# Nanobody mutants against a HicA family toxin

The target is a HicA family toxin of a type II toxin-antitoxin system from an Anaerolineales bacterium.

Target sequence: MTQQEKLRRRLEQTPKTIRFEDIDRLLKAHGFQVRQPRSGSSHHFYKRGRIAVSVPRRRPYVLPIYVKLVLEAIDRAEKEANDD

Starting nanobody, numbered sequentially along the chain: DVQLVESGGGLVNPGGSLRLSCAASGRDSSRYTTGWFRQAPGKEREFVVAISRDGITNDAVSLEGRFTISRDNAKNTVYLQINSLRPEDTAVYYCASVYLVGSGGPFDEELYAYWGQGTLVTVSS

Co-folded model of the target and the binder:
């Protein structure tokens, strides 16, 4: 099982223990690019094709609802890439 | 494909109001973030206001709250209410959308995937 697959399973199985850095790694592994529209660290988004993601930073863990939404965004981006 | 069609532009007197509409073709428009941008003659396109899937709005501070966005999911339509119109508001107004996971409406036009053709608003001087 790849590191990417292990990370995705952790998001699915234990969403209450997911750090923002885990989200960042998984999105990048799935081809999302960081987008910084105005200033360096104050606002950035992730984009792949026609799908965009903005996850609020929260410590120590990201809220579980955003973990679920990130997984949905990844799946939708993969589906749209295949449909094109 | 998603298609967006703006309407409601026209000639108005200073101090007047207009409501622009952005009709979307396609399912699940409620899951998209929709934003309004405008481009005055000779200027770069600029962000006006956006509404995210959860109904949270984000507007350009320089517009002093004169621009209000709303959504009617039953009609697949997003509205832009423009109040206290000034000659400097003269521009082509564009709506744009993107499937965005998360909160807020991004002000970066490059994040938006679908764009309308634009509707012209002219405020007489």
């Amino acid at each position: 099982m790849t590191q990417q697959e292990k990370l995705r399973r952790r998001l699915e199985q234990t969403p209450k223990t997911i750090r923002f850095e885990d989200i960042d790694r998984l999105l990048k592994a799935h081809g999302f690019q960081v987008r910084q529209p105005r200033s360096g660290s104050s606002h950035h988004f992730y984009k792949r094709g026609r799908i965009a993601v903005s996850v609020p930073r929260r410590r120590p863990y990201v809220l579980p609802i955003y973990v679920k939404l990130v997984l949905e965004a990844i799946d939708r981006a993969e589906k749209e890439a295949n449909d094109d | 494909d998603v298609q967006l069609v703006e309407s409601g532009g026209g000639l108005v007197n200073p101090g007047g109001s207009l409501r622009l509409s952005c009709a979307a073709s396609g399912r699940d428009s409620s899951r998209y973030t929709t934003g309004w941008f405008r481009q005055a003659p000779g200027k770069e396109r600029e962000f006006v206001v956006a509404i995210s899937r959860d109904g949270i709005t984000n507007d350009a501070v320089s517009l002093e709250g004169r621009f209000t966005i709303s959504r009617d999911n039953a009609k697949n339509t997003v509205y832009l209410q423009i109040n206290s119109l000034r000659p400097e508001d003269t521009a082509v107004y564009y709506c744009a959308s993107v499937y965005l996971v998360g909160s807020g409406g991004p002000f970066d036009e490059e994040l938006y995937a679908y764009w309308g053709q634009g509707t012209l608003v002219t405020v007489s001087s």

All structures and binding outcomes here come from computer modelling, not from measurement.

## 1. Y99K and V101L

Introducing Y99K and V101L into the binder's CDR3 sharply lowers its predicted affinity. In the starting design, Y99 rests against target I51 and R76 and hydrogen-bonds to E72, while V101 meets the target helix at L69 and A73. Their backbones pair with the target strand at A52 and S54. The mutant has no reliable placement, so its contacts are unknown, though a lysine near target R76 could be repelled. The starting design remains the running best.

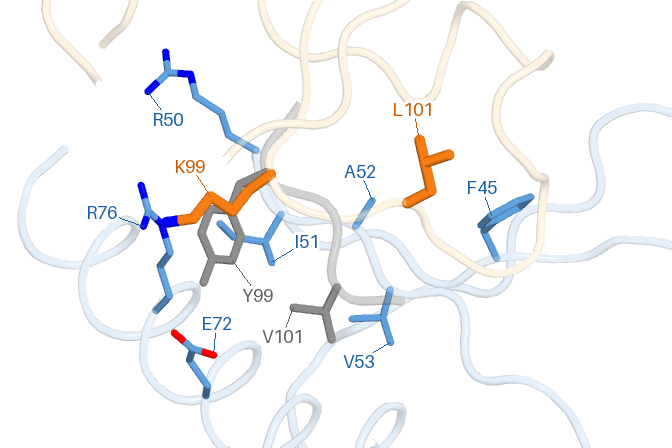
Y99K and V101L laid onto the earlier pose near target I51, A52, E72 and R76, with old side chains gray, new ones orange and target residues blue. Throughout, dashed lines are the polar contacts of just the one model drawn; a bond that most other predictions lack is treated as absent in the text.

## 2. V98L and Y99E

With V98L and Y99E in place in CDR3, predicted binding is weaker than for the running best. V98 only grazes target R50 and A52. Glutamate at 99 removes the ring that covers target I51 and may put a negative charge near E72. The model cannot settle on an arrangement, so this explanation is tentative, and neither replacement is kept.

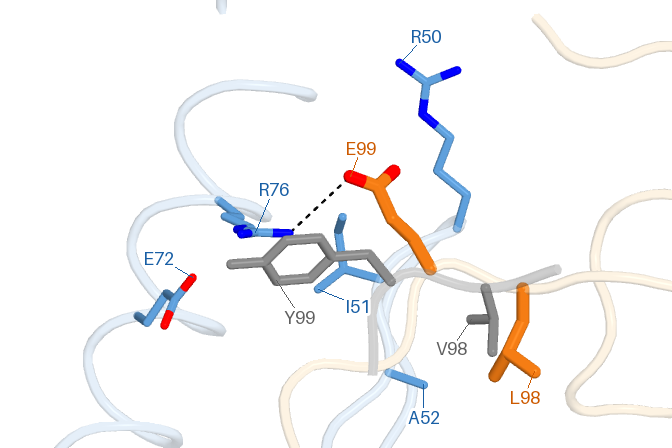
V98L and Y99E with target R50, I51, A52, E72 and R76.

## 3. G102D and S103D

In the modelled complex, the G102D and S103D mutant binds less favorably than the running best. Both original CDR3 residues lie at the fringe of target S54 and Y66. Adjacent aspartates may repel each other, and losing glycine may restrict the loop, but there is no dependable structure to check this against. The pair is dropped.

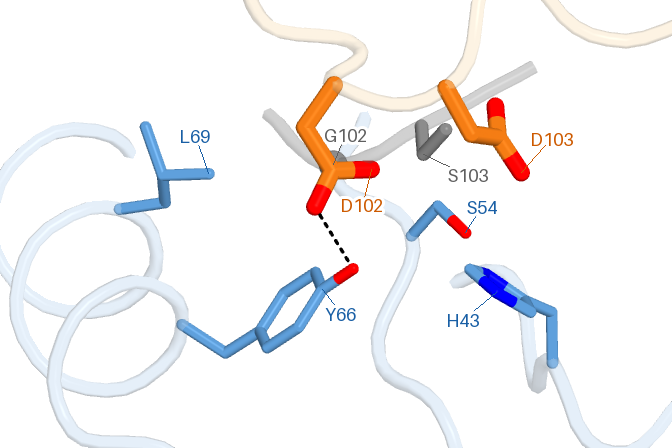
G102D and S103D with target H43, S54, Y66 and L69.

## 4. Y99M and V101F

Relative to the running best, Y99M and V101F strengthen the predicted association. M99 keeps the contacts with target I51 and R76, gives up the hydrogen bond to E72, and pairs its backbone with R50 as well as A52. F101 retains the strand pairing and, in place of valine's contacts with L69 and A73, spans target I51, V53, E72, A73 and R76. The ring appears to fill the space between strand and helix, perhaps accommodated by the flexible methionine.

Binder L100 also reaches target V53, and Y114 hydrogen-bonds to R50. In CDR1, R31 loses its salt bridge to target E72 and Y32 its hydrogen bond to R76. This mutant becomes the running best.

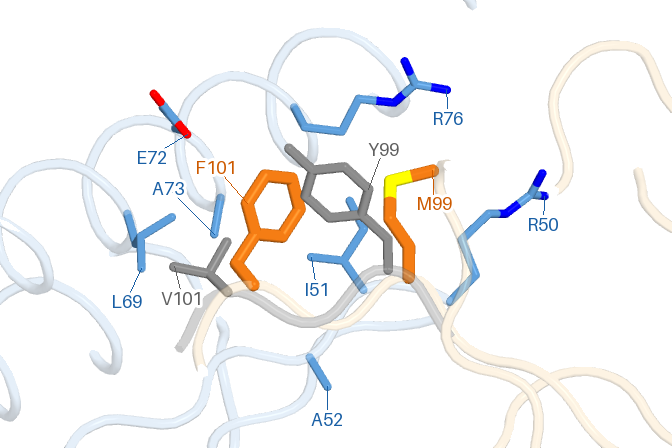
Y99M and V101F with target R50, I51, A52, L69, E72, A73 and R76.

## 5. G105D and L111S

Under G105D and L111S, the interface is predicted to become much weaker. G105 hardly contacts target F45, whereas D105 forms a salt bridge with R38. Farther along CDR3, L111 lies against target R35, F45 and K47, with a backbone hydrogen bond to K47; serine keeps only the F45 contact. The binder also shifts on the target. The new salt bridge may be poor compensation for leucine's nonpolar bulk, though the two effects cannot be separated. Both replacements are discarded.

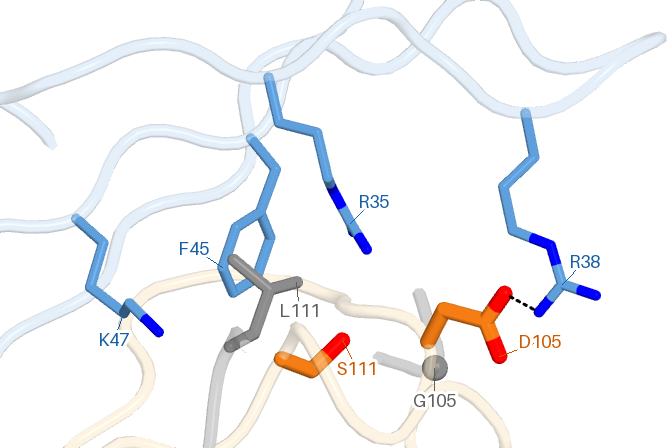
G105D and L111S with target R35, R38, F45 and K47.

## 6. F101V

Introducing F101V greatly lowers the computed affinity. This restores the starting valine while retaining M99, and the binder no longer takes up a well-defined position. Methionine without the ring is therefore not enough, probably because valine is too short to span the space from target I51 and V53 to the helix. F101 stays.

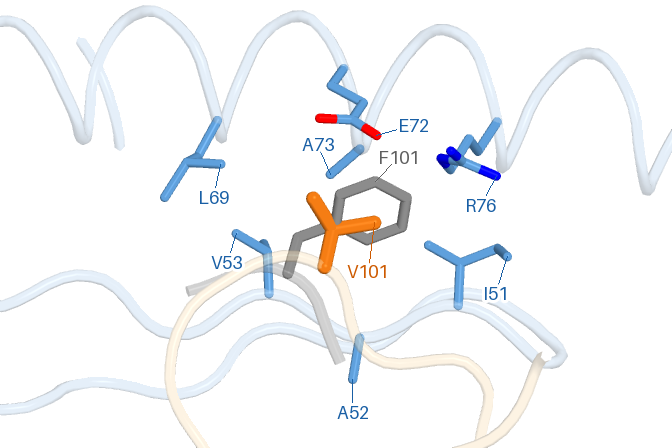
F101V with target I51, A52, V53, L69, E72, A73 and R76.

## 7. D108N

With D108N in place, predicted binding is stronger than for the running best. D108 in CDR3 forms a salt bridge with target R35. The neutral amide instead hydrogen-bonds to the R35 backbone and sits against P37. Unlike aspartate, asparagine can donate a hydrogen bond, which may suit this loop.

Binder Y32 gains contact and a hydrogen bond with target R50, and the S103 backbone bonds to H43. Meanwhile, binder E110 loses its salt bridge to target R35, L100 leaves F45, and F107 leaves R38. D108N joins the running best.

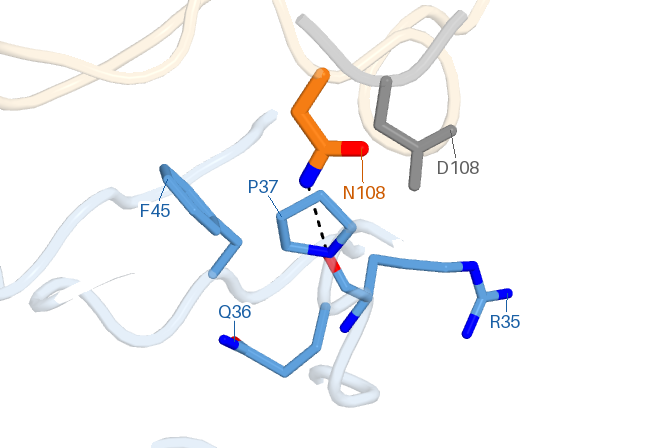
D108N with target R35, Q36, P37 and F45.

## 8. L100I and G105E

In the computed complex, the L100I and G105E mutant binds far less favorably than the running best. L100 nestles against target A52 and V53, but isoleucine merely brushes A52. E105 adds a hydrogen bond to target S41 and fuller contact with F45, and the binder's E110 backbone bonds to K47. However, binder S103, F107 and N108 lose their links to target H43, P37 and R35, respectively. Either isoleucine's branching or the loss of glycine could disturb CDR3. Neither replacement is carried forward.

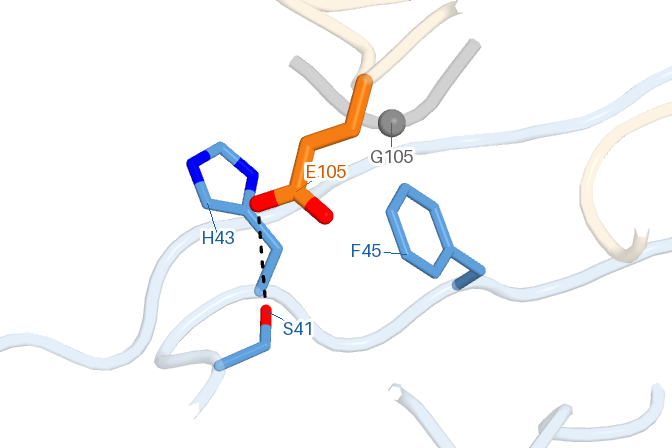
G105E with target S41, H43 and F45.

## 9. G104I

Relative to the running best, G104I markedly weakens the predicted association. The backbone of G104 in CDR3 hydrogen-bonds to target S54. Isoleucine loses that bond and only skims H43 and F45. Binder S103 also loses its backbone bonds to target H43 and S54, and F107 leaves P37. Gains at target F45, V53 and K47, from binder L100, F101 and E110, do not compensate. Isoleucine may be too large to let the loop sit close, and it is not kept.

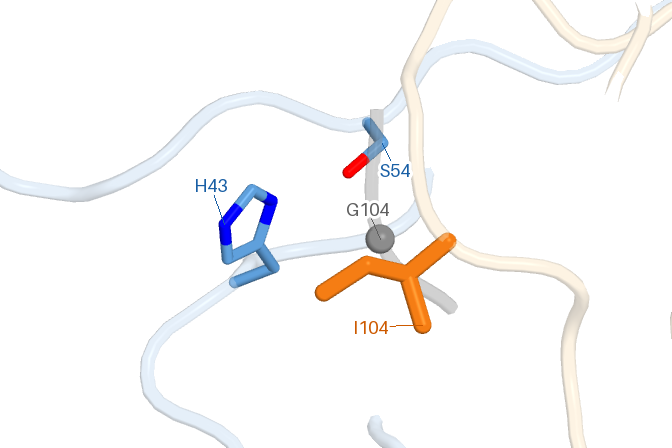
G104I with target H43 and S54.

## 10. G104V and E110R

Under G104V and E110R, the modelled interface becomes stronger. Valine, one carbon smaller than isoleucine, settles against target H43 and F45 while preserving the backbone bond to S54. Like E110 before it, R110 lies along target R35, and it adds a hydrogen bond to the Q36 backbone, at the price of bringing two positive charges together.

Binder F101 regains target V53, while S103 loses its backbone bonds to H43 and S54, and Y112 its bond to K47. Valine's fit and arginine's reach are both plausible contributors, but neither is tested alone. The pair enters the running best.

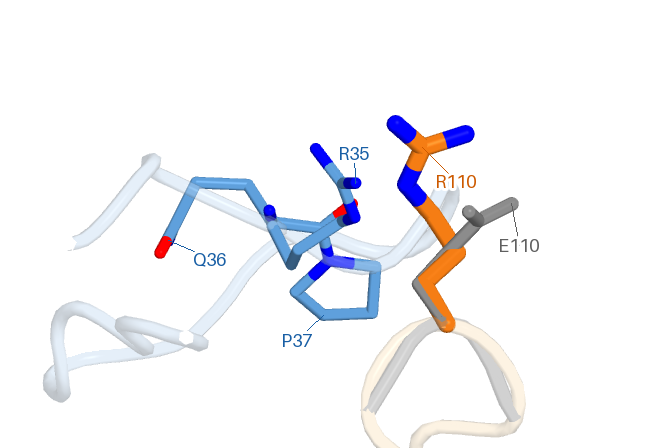
E110R with target R35, Q36 and P37.

## 11. F101V

Introducing F101V into this newer background again lowers predicted affinity sharply. The ring's contacts with the target strand and helix give way to a complex that cannot be placed with any certainty. The changes at 104, 108 and 110 apparently cannot substitute for it, and F101 is retained.

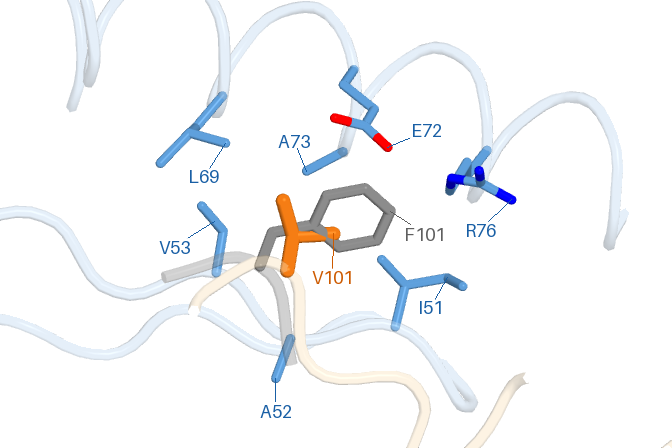
F101V with target I51, A52, V53, L69, E72, A73 and R76.

## 12. S103Y

With S103Y in place, predicted binding is about the same as for the running best. Serine scarcely reaches target S54, whereas tyrosine extends to I65, Y66 and L69. Binder F101 loses contact with target V53, and V104 with F45, so the gains and losses may cancel. S103 stays.

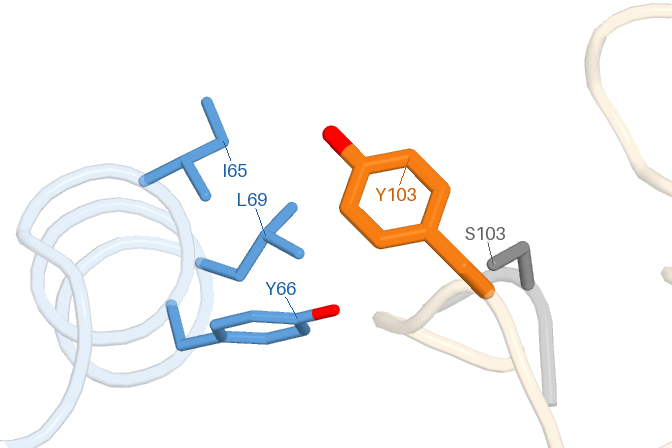
S103Y with target I65, Y66 and L69.

## 13. M99Y and F101V

In the model, the M99Y and F101V mutant binds much less favorably than the running best. Both starting residues return, and no trustworthy arrangement emerges. A ring at 99 does not seem to replace the one at 101 against target I51 and R76. Since F101V alone is already costly, this says little about methionine itself. The running best is unchanged.

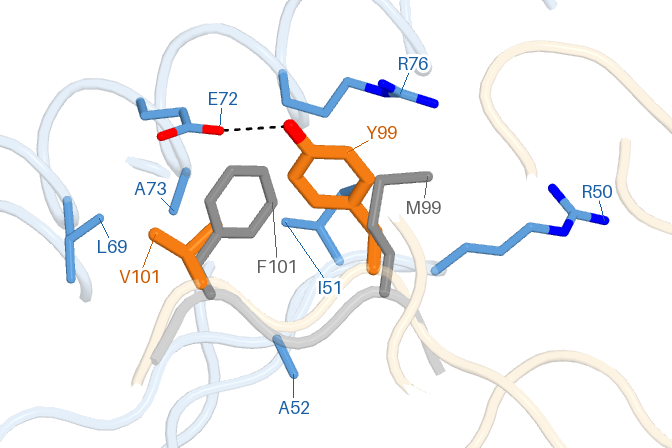
M99Y and F101V with target R50, I51, A52, L69, E72, A73 and R76.

## 14. F101Y

Relative to the running best, F101Y leaves the predicted association essentially unchanged. Tyrosine keeps the backbone pairing with target A52 and S54 and the contacts with I51, E72 and A73, though not V53 and R76. The shared aromatic ring seems to be what matters, with no evident benefit from the hydroxyl. Phenylalanine is kept.

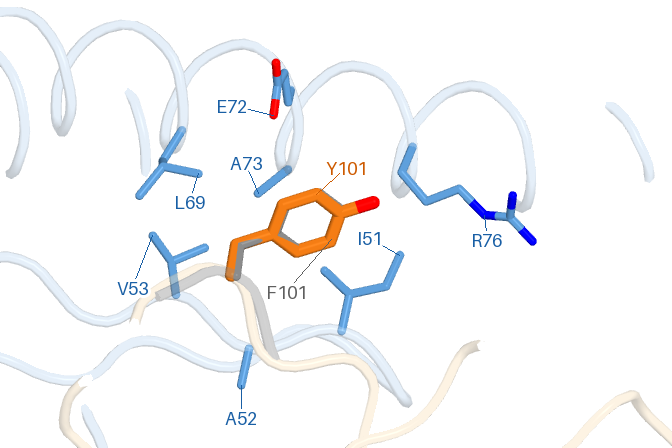
F101Y with target I51, A52, V53, L69, E72, A73 and R76.

## 15. V98N and M99W

Under V98N and M99W, the interface is expected to become far weaker. V98 is only lightly in contact with target R50, I51 and A52, while M99 pairs with the strand and leans on I51 and R76. Tryptophan may crowd the space beside binder F101, or asparagine may unsettle the base of CDR3. The mutant's position is too uncertain to tell, and both replacements are set aside.

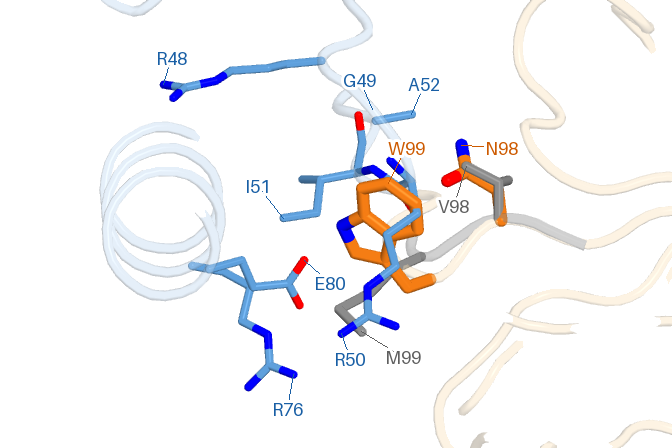
V98N and M99W laid onto the earlier pose near target R50, I51, A52, R76 and E80.

## 16. N108G

Introducing N108G substantially lowers the predicted affinity. Glycine loses the hydrogen bond to the target R35 backbone and keeps only marginal contact with P37. Binder V104 also leaves target H43 and F45, and F101 leaves V53, although the Y112 backbone regains its bond to K47. The amide probably helps hold the wider loop in place, and N108 remains.

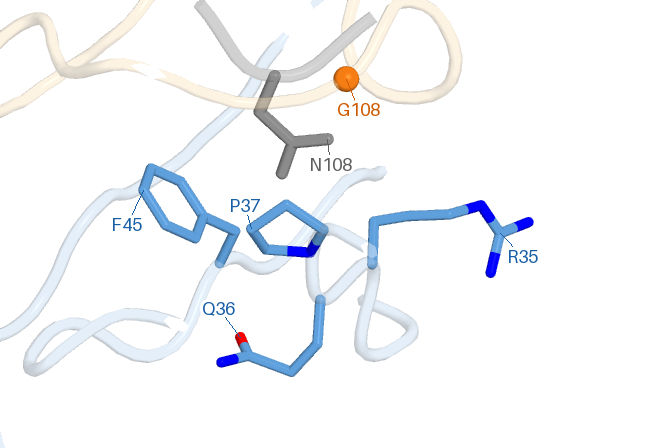
N108G with target R35, Q36, P37 and F45.

## The overall best

Mutant 10 is the overall best. It carries Y99M, V101F, G104V, D108N and E110R, and is predicted to bind far better than the starting design, with a confidently modelled interface.

Final sequence: DVQLVESGGGLVNPGGSLRLSCAASGRDSSRYTTGWFRQAPGKEREFVVAISRDGITNDAVSLEGRFTISRDNAKNTVYLQINSLRPEDTAVYYCASVMLFGSVGPFNERLYAYWGQGTLVTVSS

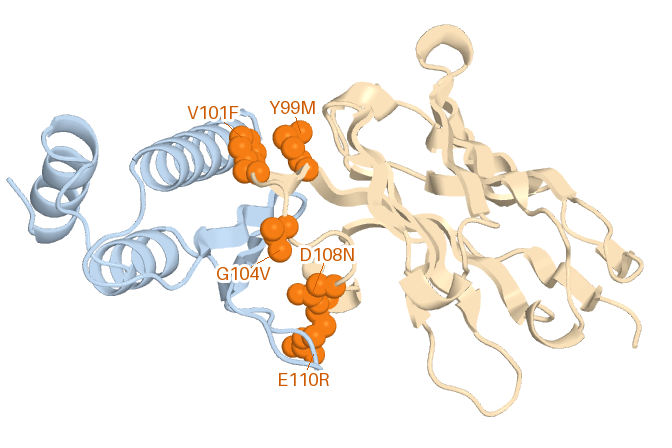
The whole final complex, with the target pale blue, the binder pale orange and side chains that differ from the start as orange spheres.

## What this target wants

The predictions favor a CDR3 whose backbone, at 99, 101 and 104, bonds to target R50, A52 and S54. The clearest side-chain preference is an aromatic ring at 101, phenylalanine or tyrosine, between the target's strand and helix. Methionine at 99 and leucine at 100 accompany it well. Around target F45, the favored design offers nonpolar V104, F107 and L111, while Y32, A113 and Y114 meet target R50.

At the target's R35 to P37 loop, the predictions prefer asparagine at 108 to aspartate or glycine, and accept arginine at 110 alongside V104. Backbone hydrogen bonds appear to count for more here than opposite charges.

The predictions argue against valine at 101 in the improved designs and isoleucine at 104. Charged residues at 99, 102, 103 or 105, tryptophan at 99, isoleucine at 100 and serine at 111 also call for caution, although each is tested only alongside another replacement.